# Antibody mutations at the surface of a PPOX class oxidoreductase

The target was a TIGR03618 family F420-dependent PPOX class oxidoreductase from an Actinomycetes bacterium. The site combined hydrophobic side chains from a helix and neighbouring strands with a more polar stretch of loops and helices.

Target sequence: MSVMSSTNEKFLAILQGPYTGVLTTLFADGSPQSTPVWFLLDGDDVLFSTTAGAQKLRNIMGDGRATFAVYDPADDMSYVEVRGAIKISEDPTADTRDRIVQKHGYVDGSAFDAQGTQRFTLRLTPTKIIGR

Starting antibody Fv: VH: QVQLQESGPGLVKPSETLSLTCAVSGYSIIRNDYLGWIRQPPGKGLEWIGSIQGSGSTFYNPSLKSRVTISVDTSKNQFSLKLSSVTAADTAVYYCAGQGKDLGELENWGQGTLVTVSS VL: QSVLTQPPSVSAAPGQKVTISCSGSSSTMGAFVTSWYQQLPGTAPKRLIYDDNKRASGIPDRFSGSKSGTSATLGITGLQTGDEADYYCGTFDMSKGRVFGGGTKLEIK

Every structure and effect on binding described here was computed, and none was measured. Antibody residues carry the prefix VH or VL and are numbered sequentially along each chain; unprefixed residues belong to the target. Each design was made from, and compared with, the best design so far, called the reference.

## CDR-L2 and the VH aromatic residues

VL D52Y replaced a CDR-L2 aspartate that only grazed K87. The design ranked far lower than the starting reference. It could not be placed reliably on the target, so its contacts were unknown. Losing a negative charge near the lysine, or adding a bulky ring, may have been responsible.

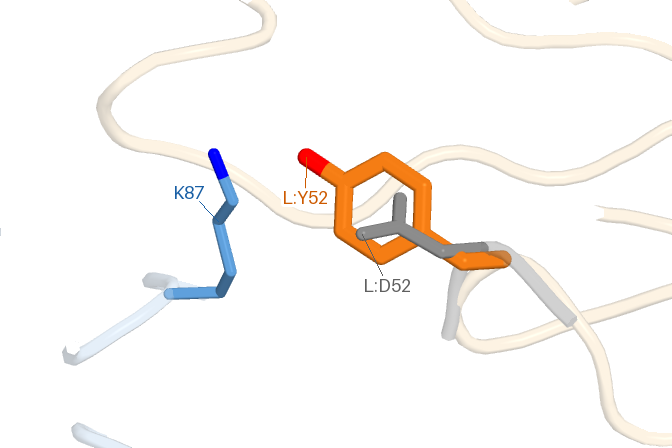
VL D52Y near K87, overlaid on the reference pose, with the old side chain in gray, the new one in orange and target residues in blue. In every panel, a dashed line is a polar contact in that particular model; the text counts only contacts that most of the models share.

In CDR-H1, VH Y34F removed the hydroxyl from a tyrosine that rested against P92. Predicted binding was essentially unchanged, and the tyrosine was kept. Phenylalanine also lay against the proline, suggesting that the hydroxyl added little here.

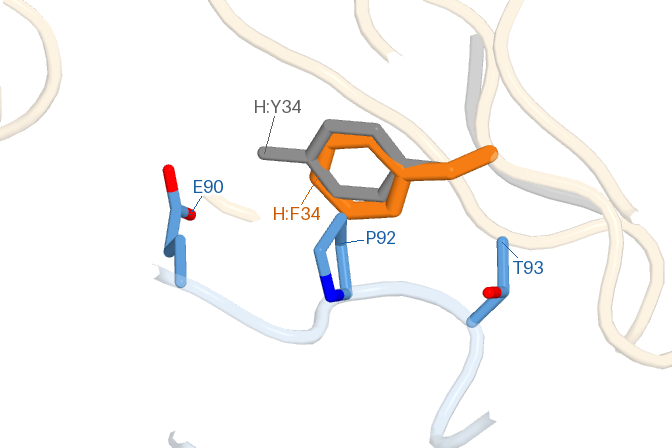
VH Y34F with target residues E90, P92 and T93.

VH F59Y added a hydroxyl to the CDR-H2 ring that contacted Q118. This design scored below the reference. Tyrosine still met Q118, while VL V33 lost its packing against I88. The local contacts offered no clear explanation for the decline.

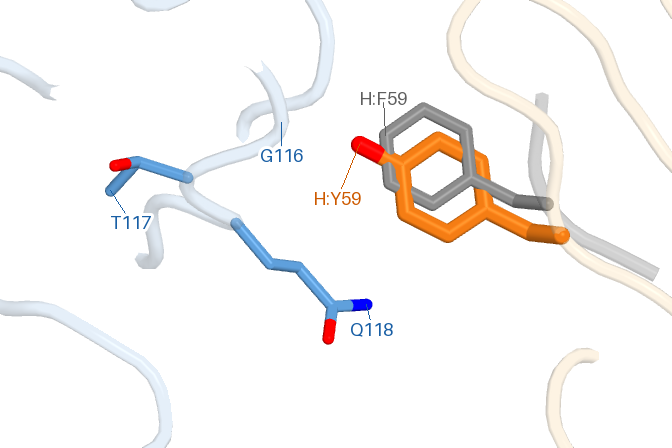
VH F59Y beside target residues G116, T117 and Q118.

## Contacts at M61, P92 and Q118

VL A31V enlarged a CDR-L1 alanine that touched M61 and shared a backbone hydrogen bond with I88. The mutation was predicted to diminish binding. Valine preserved these interactions and added packing against I88, but the salt bridge between VL D51 and R123 disappeared. A branched side chain may have fitted poorly where the two backbones came close.

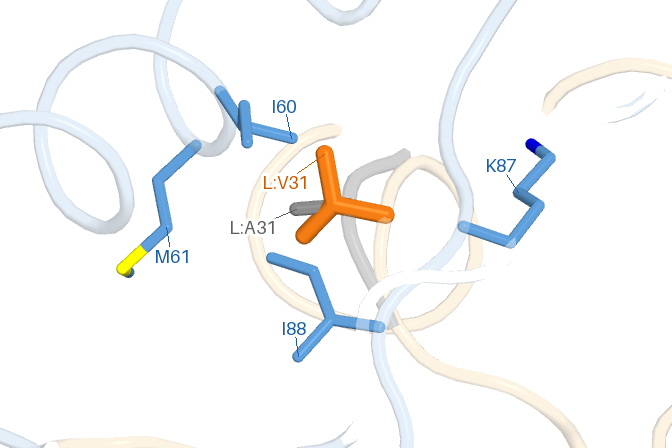
VL A31V among target residues I60, M61, K87 and I88.

VH Y34E put an acidic side chain in place of the ring on P92. Predicted binding was much weaker, and no dependable model of the complex emerged. A carboxylate probably suited neither the nonpolar proline ring nor the negative charge of nearby E90.

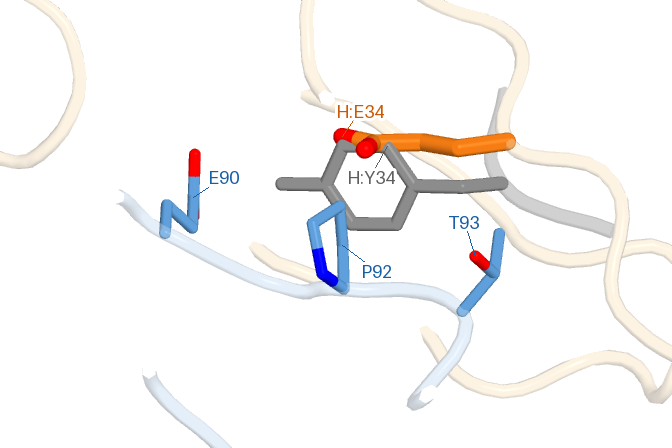
VH Y34E shown with target residues E90, P92 and T93.

VH Y34T exchanged the same P92-facing tyrosine for a small, neutral residue. It ranked about level with the reference and was not adopted. Threonine touched P92 and hydrogen-bonded to its backbone. Elsewhere, VL M94 reached L57, while VL V33 stopped packing against I88 and VL D51 lost its bridge to R123. An aromatic ring therefore appeared dispensable at this position.

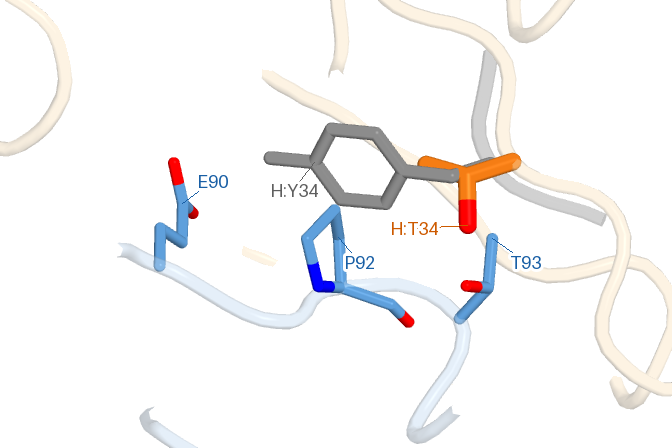
VH Y34T near target residues E90, P92 and T93.

VH F59T removed the ring that lay against Q118. The design underperformed in silico, leaving the starting antibody as the reference. Threonine made no lasting contact with the target, and the VL D51 bridge to R123 was again absent. The side chain was probably too short to reach Q118, although the tyrosine result indicated that reach alone was insufficient.

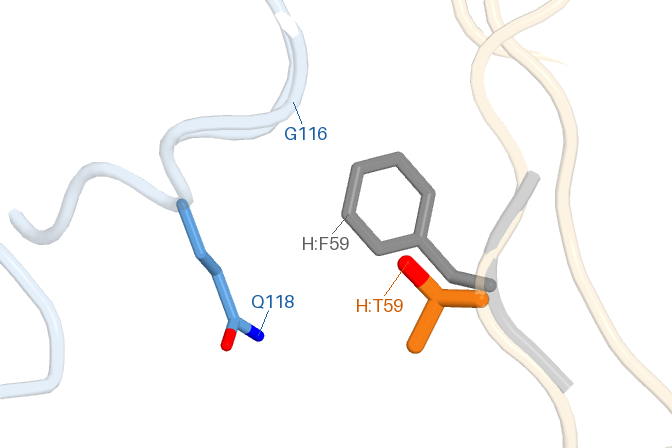
VH F59T with target residues G116 and Q118.

## CDR-L1 between helix and strand

VL G30R introduced a long, positive side chain at a glycine whose backbone hydrogen-bonded to K87. The mutation was predicted to boost binding, and this design became the reference. Arginine retained that bond and formed others with the backbone of I60 and M61, plausibly by donating hydrogens to exposed carbonyls near the end of the helix. VL M94 also gained contact with L57. The VL V33 packing against I88 and the VL D51 bridge to R123 were lost, so those losses alone were unlikely to explain the earlier declines.

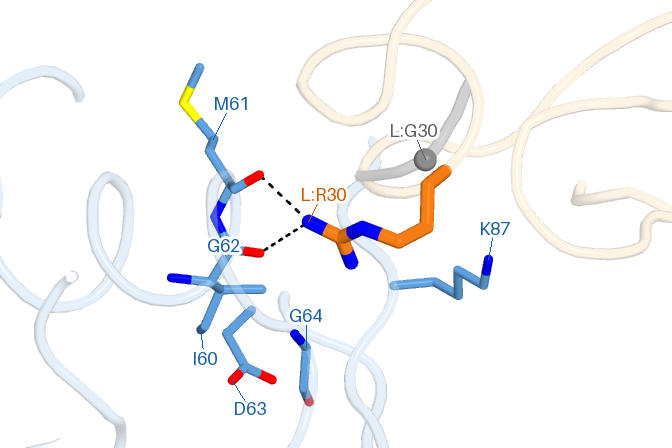
VL G30R with target residues I60, M61, G62, D63, G64 and K87.

On this background, VL F32V shrank a residue nestled among M61, I88 and F120. It ranked lower than the reference. Valine still touched M61 and I88 but fell short of F120. VL R30 gained a hydrogen bond to the G62 backbone and VL M94 met I88, yet these apparently could not make up for a ring that spanned the hydrophobic patch.

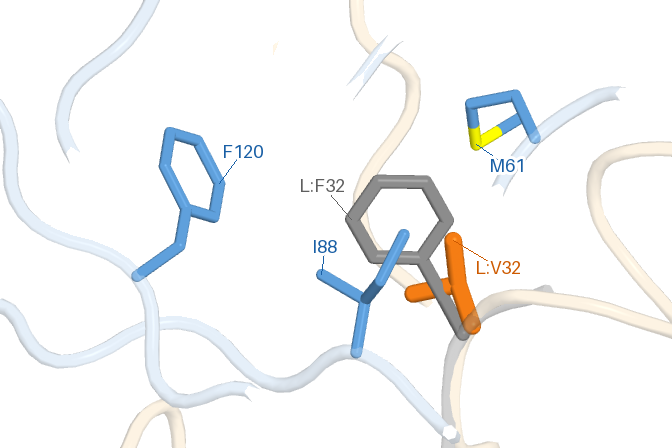
VL F32V among target residues M61, I88 and F120.

VL V33T swapped a methyl for a hydroxyl in a residue that contacted S89 and paired its backbone with that of I88. The design scored about the same as the reference, and valine was retained. Both interactions persisted, and the VH S55 backbone gained a hydrogen bond to Q115. The similar shapes of threonine and valine likely accounted for the tolerance.

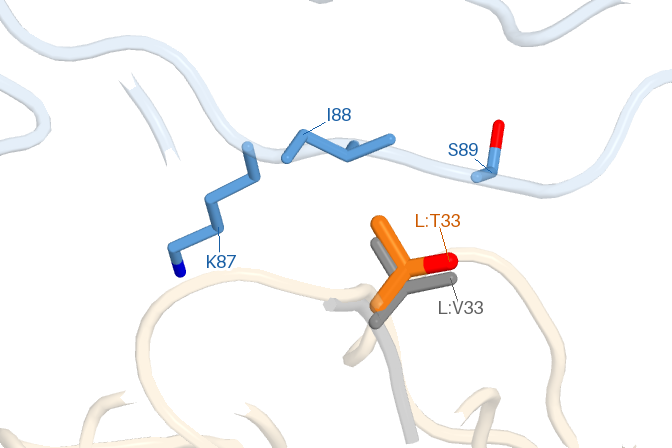
VL V33T alongside target residues K87, I88 and S89.

VL A31L lengthened the alanine that sat against M61 and bonded to the I88 backbone. It scored far below the reference and yielded no trustworthy binding geometry. Together with the valine result, this suggested that there was little room for more than a methyl group.

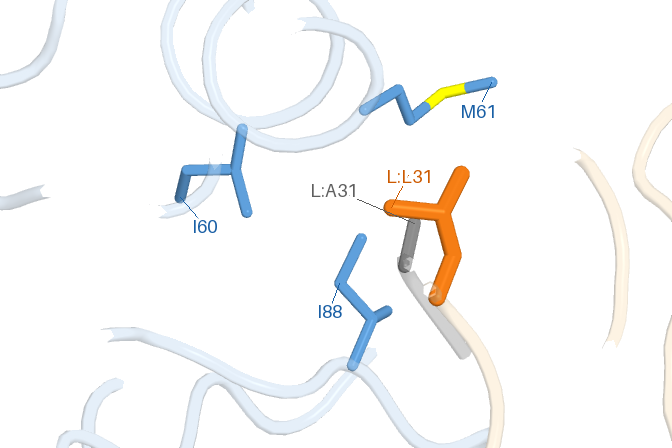
VL A31L near target residues I60, M61 and I88.

## CDR-H1, CDR-L1 and CDR-H3 across the site

VH R31K exchanged one positive residue for another in CDR-H1, where arginine had only brushed S110. Predicted binding was stronger, and the mutation joined VL G30R in the reference. Lysine formed a salt bridge with D108 and a hydrogen bond with S110, while VH Y34 gained a hydrogen bond to E90. Because the charge was unchanged, the benefit probably came from the better fit of a shorter side chain with a compact tip.

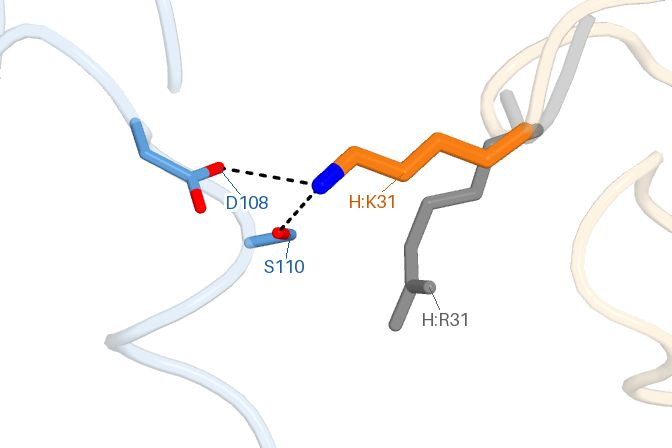
VH R31K with target residues D108 and S110.

VL A31I placed a larger, branched residue at the alanine adjoining M61 and the I88 backbone. The design underperformed by a wide margin in silico, and its placement on the target was uncertain. As with valine and leucine, crowding was the likely cause, perhaps interfering with backbone pairing to the target strand.

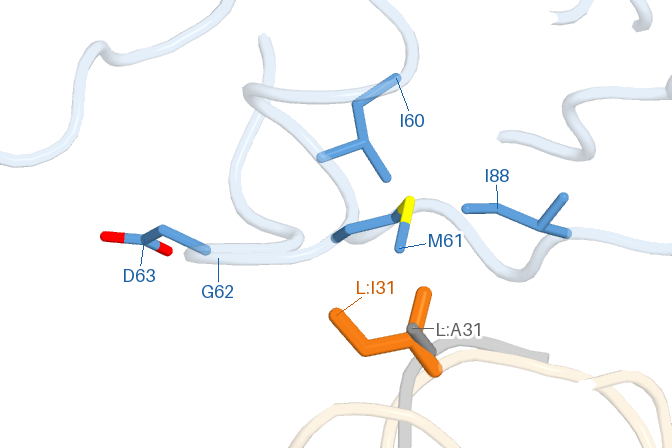
VL A31I with target residues I60, M61, G62, D63 and I88.

In CDR-H3, VH G100F added an aromatic ring at a glycine that had no persistent target contact. It ranked higher and became the reference. The phenylalanine itself only skimmed T93, but neighbouring VH K101 now lay against T93, hydrogen-bonded to its backbone and formed a salt bridge with D95. Hydrogen bonds from VH Y34 to E90 and from VH Q53 to the P92 backbone were lost. The gain appeared to be indirect: replacing a flexible glycine may have favored a loop shape that presented the lysine to the target.

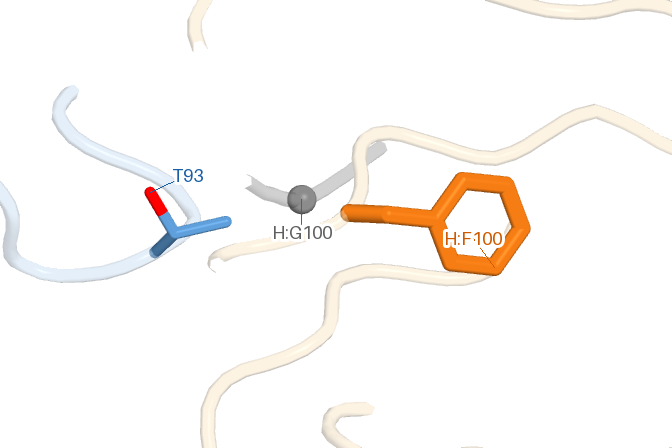
VH G100F beside target residue T93.

VH Y34H substituted an imidazole for the tyrosine ring resting on P92. Predicted binding showed no appreciable change, and the reference stood. Histidine maintained the proline contact, although VL R98 lost its packing and salt bridge with E90. Like phenylalanine and threonine, a largely neutral residue able to touch P92 seemed sufficient.

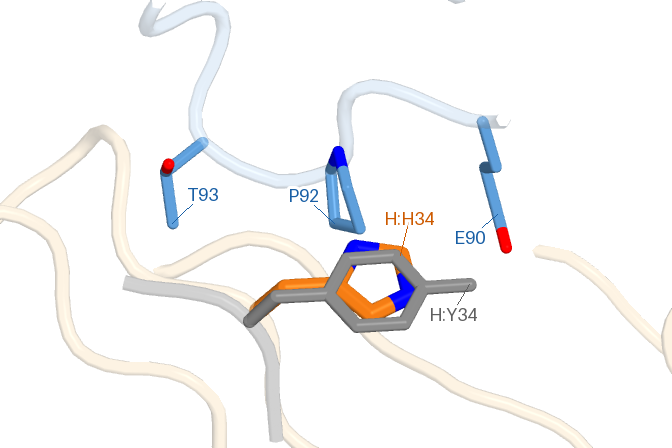
VH Y34H together with target residues E90, P92 and T93.

## The interface as a whole

The best design carried VL G30R, VH R31K and VH G100F. It ranked far higher than the starting antibody, and its interface was predicted with confidence.

Final sequence: VH: QVQLQESGPGLVKPSETLSLTCAVSGYSIIKNDYLGWIRQPPGKGLEWIGSIQGSGSTFYNPSLKSRVTISVDTSKNQFSLKLSSVTAADTAVYYCAGQFKDLGELENWGQGTLVTVSS VL: QSVLTQPPSVSAAPGQKVTISCSGSSSTMRAFVTSWYQQLPGTAPKRLIYDDNKRASGIPDRFSGSKSGTSATLGITGLQTGDEADYYCGTFDMSKGRVFGGGTKLEIK

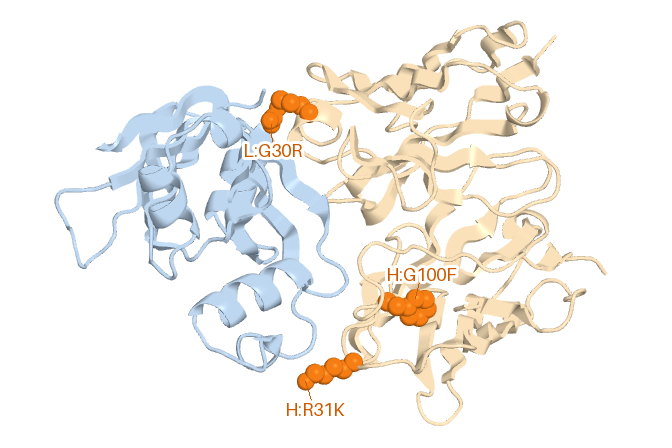
The final complex, with the target in pale blue, the antibody in pale orange and the side chains that differ from the start as orange spheres.

On the VL side, the predictions favored close backbone pairing with I88 through VL A31 and VL V33, surrounded by hydrophobic packing. VL position 31 was best left as alanine, whereas VL position 33 accepted valine or threonine. The ring of VL F32 spanned M61, I88 and F120. VL F92 and VL M94 contacted the same patch and VL R98 paired with E90, although these positions were not varied.

Around this core, the predictions favored well-placed positive side chains: VL R30 at the backbone of I60 and M61, VH K31 at D108 and S110, and VH K101, with VH F100 beside it, at D95 and D98. Several neutral residues suited VH position 34 against P92, while phenylalanine was preferred at VH position 59 against Q118.

The changes predicted to weaken binding, and thus the ones to avoid, were enlarging VL A31, shrinking VL F32, placing glutamate at VH position 34, replacing VH F59 with tyrosine or threonine, and substituting tyrosine for VL D52, which formed a salt bridge with K87 in the final model.